Scientist: The target is an endolysin, with this sequence: MRTSQRGIDLIKSFEGLRLSAYQDSVGVWTIGYGTTRGVTRYMTITVEQAERMLSNDIQRFEPELDRLAKVPLNQNQWDALMSFVYNLGAANLASSTLLKLLNKGDYQGAADQFPRWVNAGGKRLDGLVKRRAAERALFLEPLS

The starting binder is a nanobody, with this one: EVQLVESGGGLVQAGGSLRLSCVASGIISRMILAAWYRQPPGNERDWVATIADDETEYADSVKGRFTVSRDNAKNTLYLQMNSLEPEDTATYYCWDNNKQIWGQGTLVTVSS

The predicted pose of the binder on its target:
């Protein structure tokens, strides 16, 4: 399945946009909507380049989500989990209680696991709390 | 508007059987992925069983005793409950994945 514009917009809303390379809190060179691959000091990009980089990054993660989820996902659930994977990585999803419950067929139990993923460096971060809440809300949103 | 309506609950002796039904009204399309949950008195809602196309999954506590099934022509989800135990006492809810709707619930009381 492919990530919809709704899912892309969710990721964009939480990643923010930077057109000049910067170092994150651990010194990793970062640009665009959180791209780190191939980023060097003094690198600059356009908005169009940032969106292509984001699209390419998302496309690299889509096969990992497809491999990990053993149960059907609707478009909203796919998009929510893609935002989770983009932020936390496929390895964190793979070992999560969220995925274990989802793969058993307990979609509500899986949804209730999003709020548990709110820490970075041992600290609870308000930005992660907000992001997990938005991802859970999308996961539980009715298809239009 | 789409609504789910459960029925078939009641009082039953331990070891007995009940069949719950969940009828979708106002839905034009079939329930493709649906589930049963239950809420024991004073406790949180627990997952019971899920059906997706021809695939079914069950909570360990009900495996071998409960069977979820679906009649697409009637847009109805069923839960056949056999060998009921007092621990099965709960309000049972059906749920549809795509519409994200819950039924109002049907009470099952299992007496010893």
């Amino acid at each position: 399945m492919r990530t919809s514009q709704r899912g892309i917009d969710l990721i964009k809303s939480f990643e923010g946009l930077r057109l000049s390379a910067y170092q994150d809190s651990v010194g990793v060179w970062t640009i665009g909507y959180g791209t780190t691959r191939g980023v060097t000091r003094y690198m600059t990009i356009t908005v169009e380049q940032a969106e292509r980089m984001l699209s390419n990054d998302i496309q690299r993660f889509e096969p990992e989500l497809d491999r990990l989820a053993k149960v059907p996902l609707n478009q909203n659930q796919w998009d929510a989990l893609m935002s989770f994977v983009y932020n936390l990585g496929a390895a964190n999803l793979a070992s999560s209680t969220l995925l274990k419950l989802l793969n058993k067929g307990d979609y509500q139990g899986a949804a209730d696991q999003f709020p548990r993923w709110v820490n970075a460096g041992g600290k609870r971060l308000d930005g992660l709390v907000k992001r997990r809440a938005a991802e859970r809300a999308l996961f539980l949103e009715p298809l239009s | 508007e789409v609504q789910l309506v459960e029925s078939g609950g009641g009082l039953v002796q331990a070891g007995g059987s009940l069949r719950l039904s969940c009828v979708a009204s106002g839905i034009i399309s079939r329930m493709i992925l649906a589930a049963w949950y239950r809420q024991p008195p004073g406790n949180e809602r627990d997952w019971v069983a899920t059906i997706a196309d021809d695939e079914t999954e069950y909570a360990d506590s009900v495996k071998g005793r409960f069977t979820v099934s679906r009649d697409n022509a009637k847009n109805t989800l069923y839960l056949q409950m056999n060998s009921l135990e007092p621990e099965d006492t709960a309000t049972y809810y059906c749920w549809d994945n795509n519409k994200q709707i819950w039924g109002q619930g049907t009470l099952v009381t299992v007496s010893s």

Where do they meet?

Colleague: All structures and outcomes here are computed predictions, untested by experiment. Numbering runs sequentially along each chain, with no antibody scheme. The nanobody's framework residues Tyr37, Trp47 and Trp102, with Thr50 and Glu57 of CDR2, cover the target's Lys104 to Gln108. Leu33 of CDR1 and Ala52 of CDR2 meet target Pro72, while CDR3 reaches the target's Asn74, Gln77, Tyr107 and C-terminal tail.

Scientist: Would A34M with Q100N count as affinity maturation?

Colleague: No, predicted affinity stays flat, so the start remains the working design. Neither alanine nor methionine at CDR1 position 34 keeps contact with the target. In CDR3, Gln100 rests against target Leu140 and Pro142. Asn100 gives up Pro142 but hydrogen-bonds to target Gln108 and the Leu140 backbone, with no net benefit in this mutant.

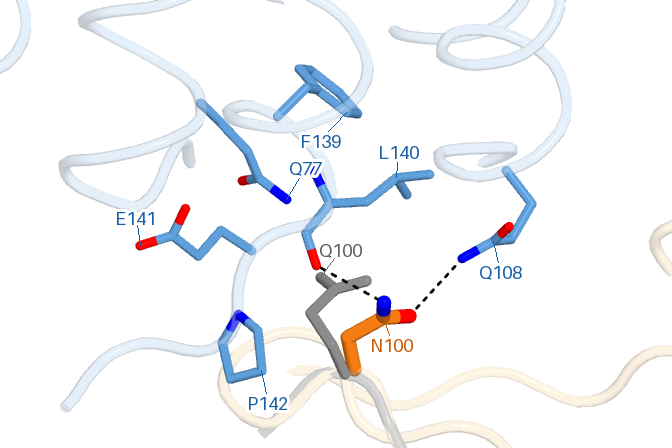
Q100N beside target Gln108, Leu140 and Pro142, with the old side chain gray, the new one orange and target residues blue. In every panel, a dashed line is a polar contact in that particular model; the text goes by what most predictions agree on, which may be fewer bonds.

Scientist: Suppose N97L and Q100K are introduced. What happens to binding?

Colleague: It is predicted to weaken sharply. The mutant has no reliable placement on the target. Leucine cannot make the side-chain hydrogen bond that Asn97 in CDR3 offers target Gln77, which may matter, but either mutation could be responsible.

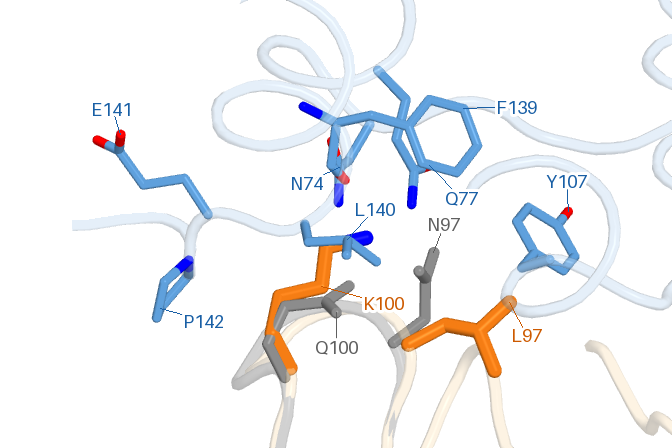
N97L and Q100K overlaid on the earlier design's pose, near target Gln77, Leu140 and Pro142.

Scientist: Would Q100N alone bind more weakly than the working design, or more strongly?

Colleague: About equally, by prediction, so it isn't kept. Asn100 again trades target Pro142 for hydrogen bonds to Gln108 and the Leu140 backbone, and binder Lys99 gains one to the backbone of target Leu143. Extra hydrogen bonds need not help, perhaps because they replace bonds to water.

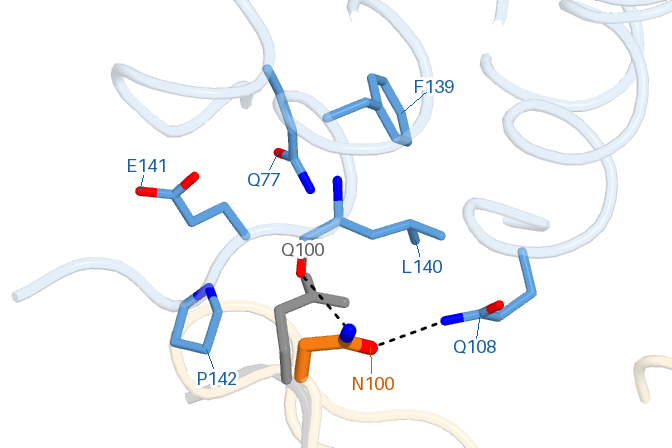
Q100N with target Gln108, Leu140 and Pro142.

Scientist: Would L33W with N97T mature affinity?

Colleague: No, predicted affinity erodes badly. Binder Leu33 lies against target Pro72 and Tyr107, and Asn97 bonds to target Gln77, but the mutant's position is uncertain. Tryptophan may be too bulky or threonine too short; the pair doesn't separate these possibilities.

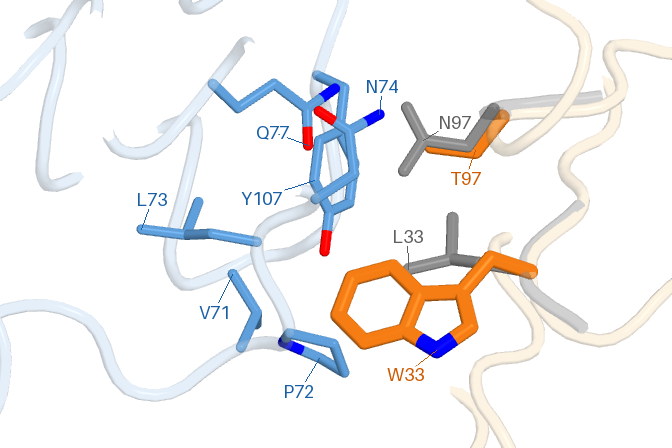
L33W and N97T superimposed on the earlier design's pose, near target Pro72, Gln77 and Tyr107.

Scientist: Suppose the only mutation is L33F. How does binding respond?

Colleague: The prediction is a large loss. Phe33 touches target Pro72 and Tyr107 just as leucine does, so the contacts don't explain it. Possibly a flat ring fits there less well than a branched side chain.

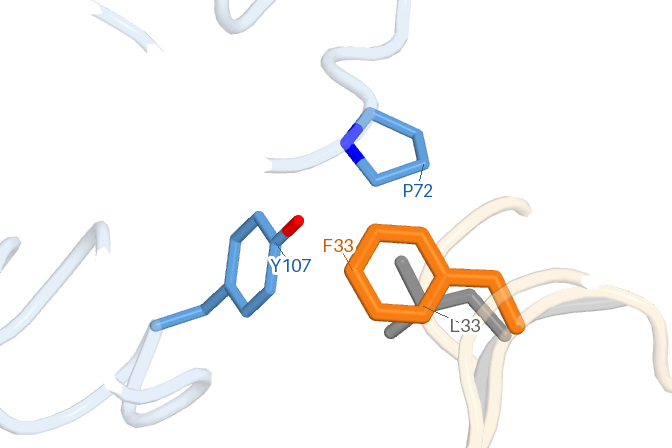
L33F beside target Pro72 and Tyr107.

Scientist: Is the T50N mutant a weaker binder or a stronger one?

Colleague: Much weaker, as modelled. Binder Thr50 sits against target Gly105 and hydrogen-bonds to its backbone, whereas asparagine yields no trustworthy arrangement. Glycine allows a close approach, which may suit threonine's compact shape and hydroxyl.

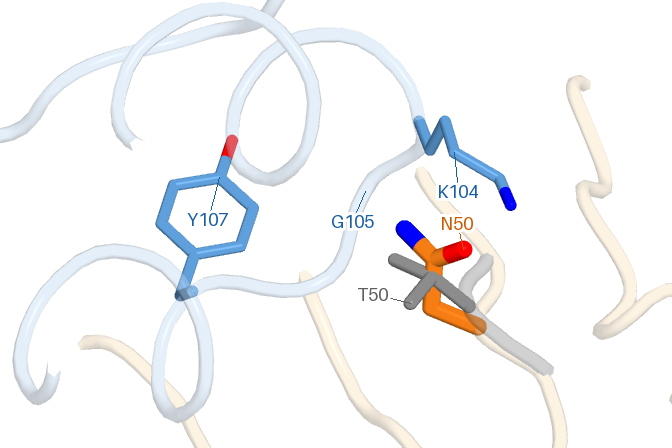
T50N with target Lys104, Gly105 and Tyr107.

Scientist: Is Q100V an affinity-maturing change?

Colleague: No, computed affinity falls steeply. Gln100 lies along target Leu140 and Pro142, but with valine the complex can't be placed with confidence. Since asparagine is tolerated, this position may prefer a polar amide to a branched hydrocarbon.

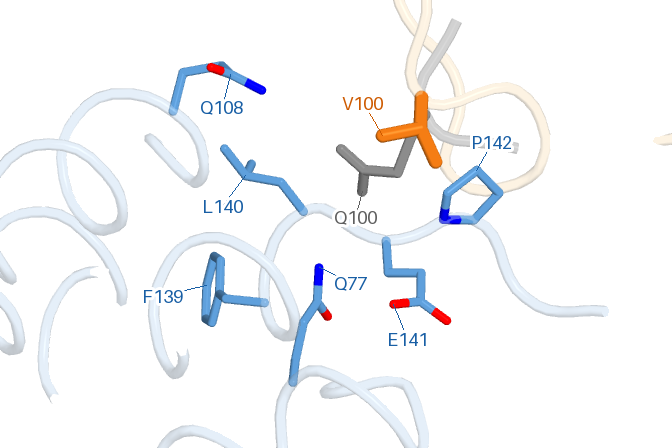
Q100V laid over the earlier design's pose, near target Gln108, Leu140 and Pro142.

Scientist: What if L33G and W95V go in together?

Colleague: Binding is expected to weaken greatly. Leu33 and CDR3's Trp95 both lean on target Tyr107, and neither replacement holds a contact. The binder shifts, and its Trp47 loses target Lys104 and Gly105. Removing so much hydrophobic surface probably unseats it, though neither mutation can be singled out.

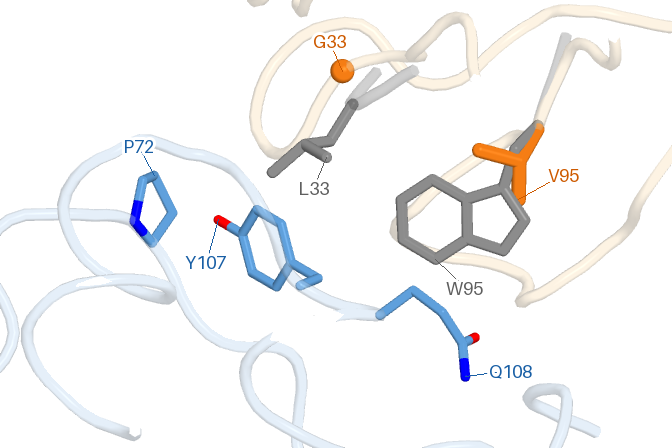
L33G and W95V with target Pro72, Tyr107 and Gln108.

Scientist: Would A52S with Q100Y bind less tightly or more?

Colleague: Far less tightly, by prediction. Ala52 touches target Pro72 and Gln100 the target's tail, but the mutant has no dependable pose to compare. The loss fits an amide preference at binder position 100, although serine could contribute.

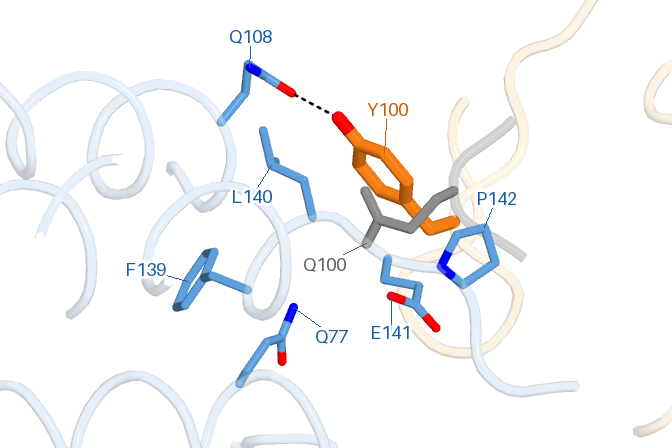
Q100Y beside target Gln108, Leu140 and Pro142.

Scientist: Does L33P with K99R improve affinity?

Colleague: No, predicted affinity declines. Pro33 still meets target Pro72 and Tyr107, and CDR3 position 99 only grazes the tail with either residue. Binder Asn97 gains contact with target Tyr107, but hydrogen bonds vanish from binder Trp47 to target Gly105 and from binder Asn98 to target Asn74. Those losses may account for the decline.

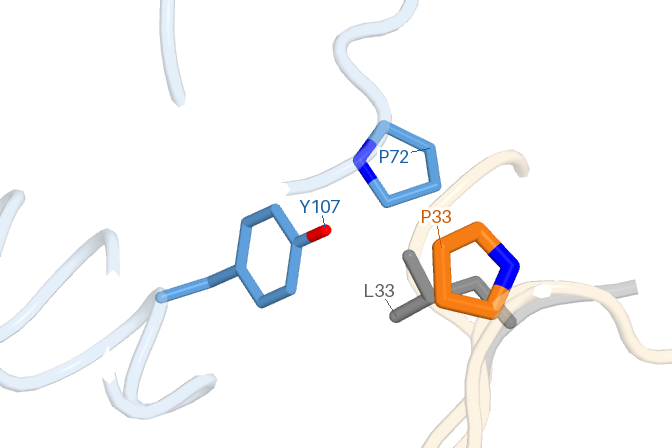
L33P with target Pro72 and Tyr107.

Scientist: Suppose E57R is introduced. What becomes of binding?

Colleague: It is predicted to improve, and this mutant becomes the working design. Glu57 rests on target Lys104. Arg57 keeps that contact, adds target Val71, and hydrogen-bonds to the backbones of target Lys70 and Asn103. Glutamate might seem the natural choice near lysines, but a long, positive side chain plausibly suits the backbone carbonyls here.

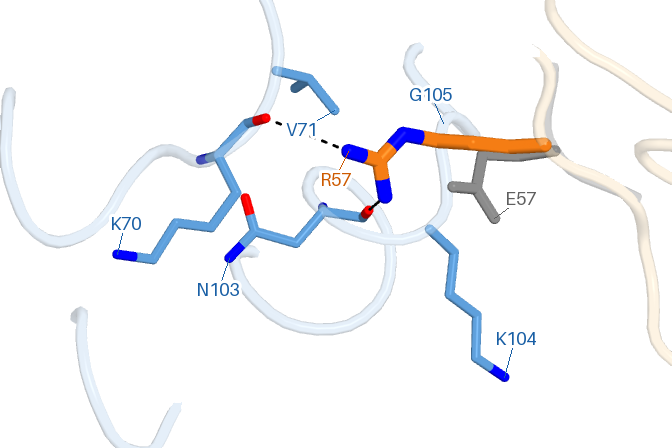
E57R among target Lys70, Val71, Asn103 and Lys104.

Scientist: Would adding A52Y and N98D make it weaker or stronger?

Colleague: Stronger, by prediction, so both join the working design. Tyr52 extends alanine's contact with target Pro72 to Val71, while binder Arg57 lets go of target Lys70 and Val71. Asp98 keeps the packing and backbone pairing with target Leu143 and restores a hydrogen bond to target Asn74, which Asn98 lacks in the E57R mutant. The gain could come from the broader ring, that bond, or both.

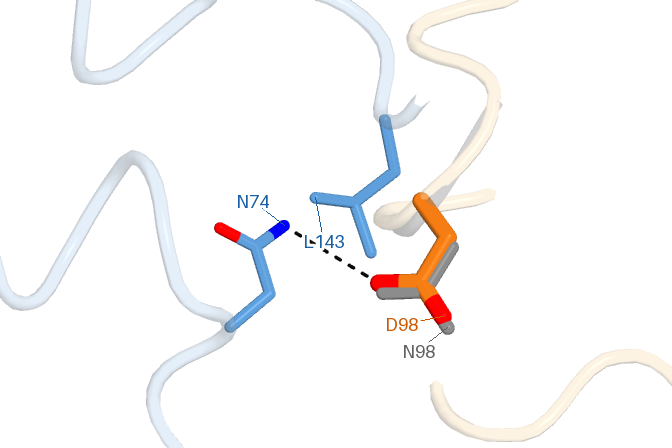
N98D with target Asn74 and Leu143.

Scientist: Would Q100V mature affinity in this new background?

Colleague: No, modelled affinity drops heavily. Gln100 here touches target Leu140, Glu141 and Pro142, and valine loses Glu141. The binder also moves, breaking hydrogen bonds from its Tyr37 to the backbone of target Tyr107 and from its Asp98 to target Asn74. Position 100 may therefore help seat the wider interface.

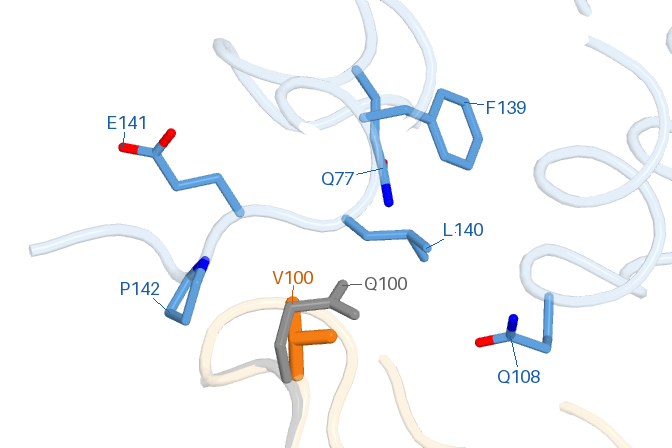
Q100V beside target Leu140, Glu141 and Pro142.

Scientist: Suppose L33F and D98G are combined. What happens?

Colleague: Predicted binding is far weaker. Leu33 covers target Pro72 and Tyr107, and Asp98 links target Asn74 and Leu143, but the mutant finds no convincing placement. L33F alone is damaging in the starting design, so it might suffice. Glycine's own effect is unknown.

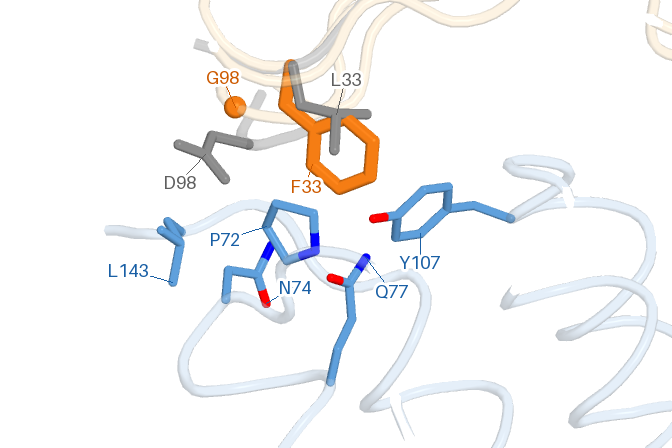
L33F and D98G overlaid on the earlier design's pose, near target Pro72, Asn74, Tyr107 and Leu143.

Scientist: Would R57K bind more weakly than the working design, or more strongly?

Colleague: Probably neither; the predictions are roughly equal, and arginine stays. Lys57 keeps target Lys104, loses the hydrogen bond to the Asn103 backbone and picks up Val71. That suggests length and positive charge matter more than this particular bond.

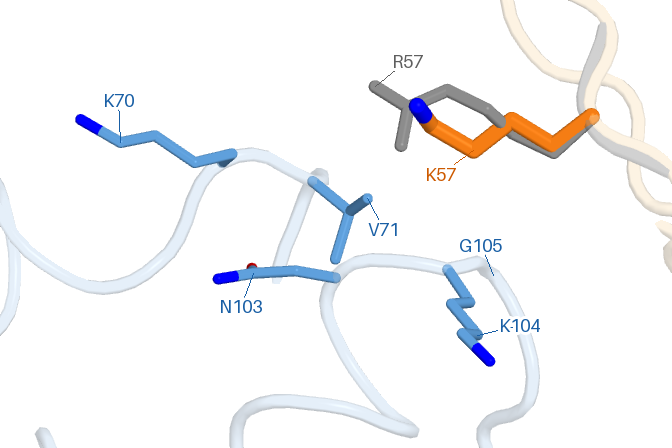
R57K among target Val71, Asn103 and Lys104.

Scientist: Which design comes out best overall?

Colleague: The one carrying A52Y, E57R and N98D. Its interface is confidently modelled, and it is predicted to be far better than the start: EVQLVESGGGLVQAGGSLRLSCVASGIISRMILAAWYRQPPGNERDWVATIYDDETRYADSVKGRFTVSRDNAKNTLYLQMNSLEPEDTATYYCWDNDKQIWGQGTLVTVSS

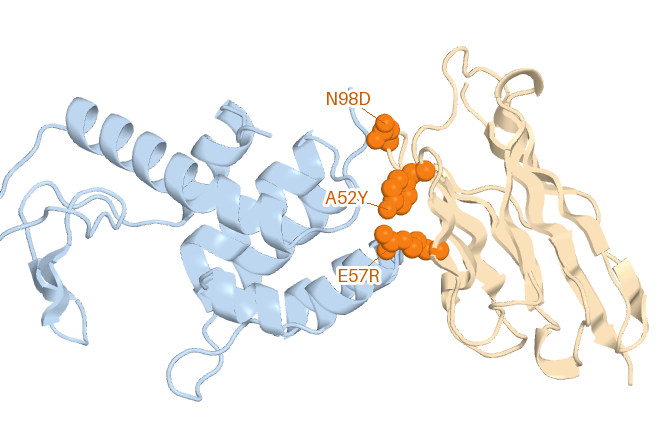
The whole final complex, with the target pale blue, the binder pale orange and the side chains from A52Y, E57R and N98D as orange spheres.

Scientist: So what does this target want from a binder?

Colleague: The predictions favor keeping binder Leu33 and Trp95 against target Tyr107, and the compact Thr50 at target Gly105. Framework Tyr37, Trp47 and Trp102 cover the same stretch, though no mutant probes them. In CDR3, they favor polar side chains: Asn97 facing target Gln77, Asp98 facing target Asn74, and an amide at position 100 along the tail. In CDR2, they favor arginine or lysine at 57 and tyrosine at 52, over target Val71 and Pro72, with Tyr52 and Asp98 supported only as a pair.

They disfavor phenylalanine at binder position 33, asparagine at 50 and valine at 100. On the less direct evidence of paired mutations, they also argue against other replacements of Leu33, shrinking Trp95 or giving up Asn97.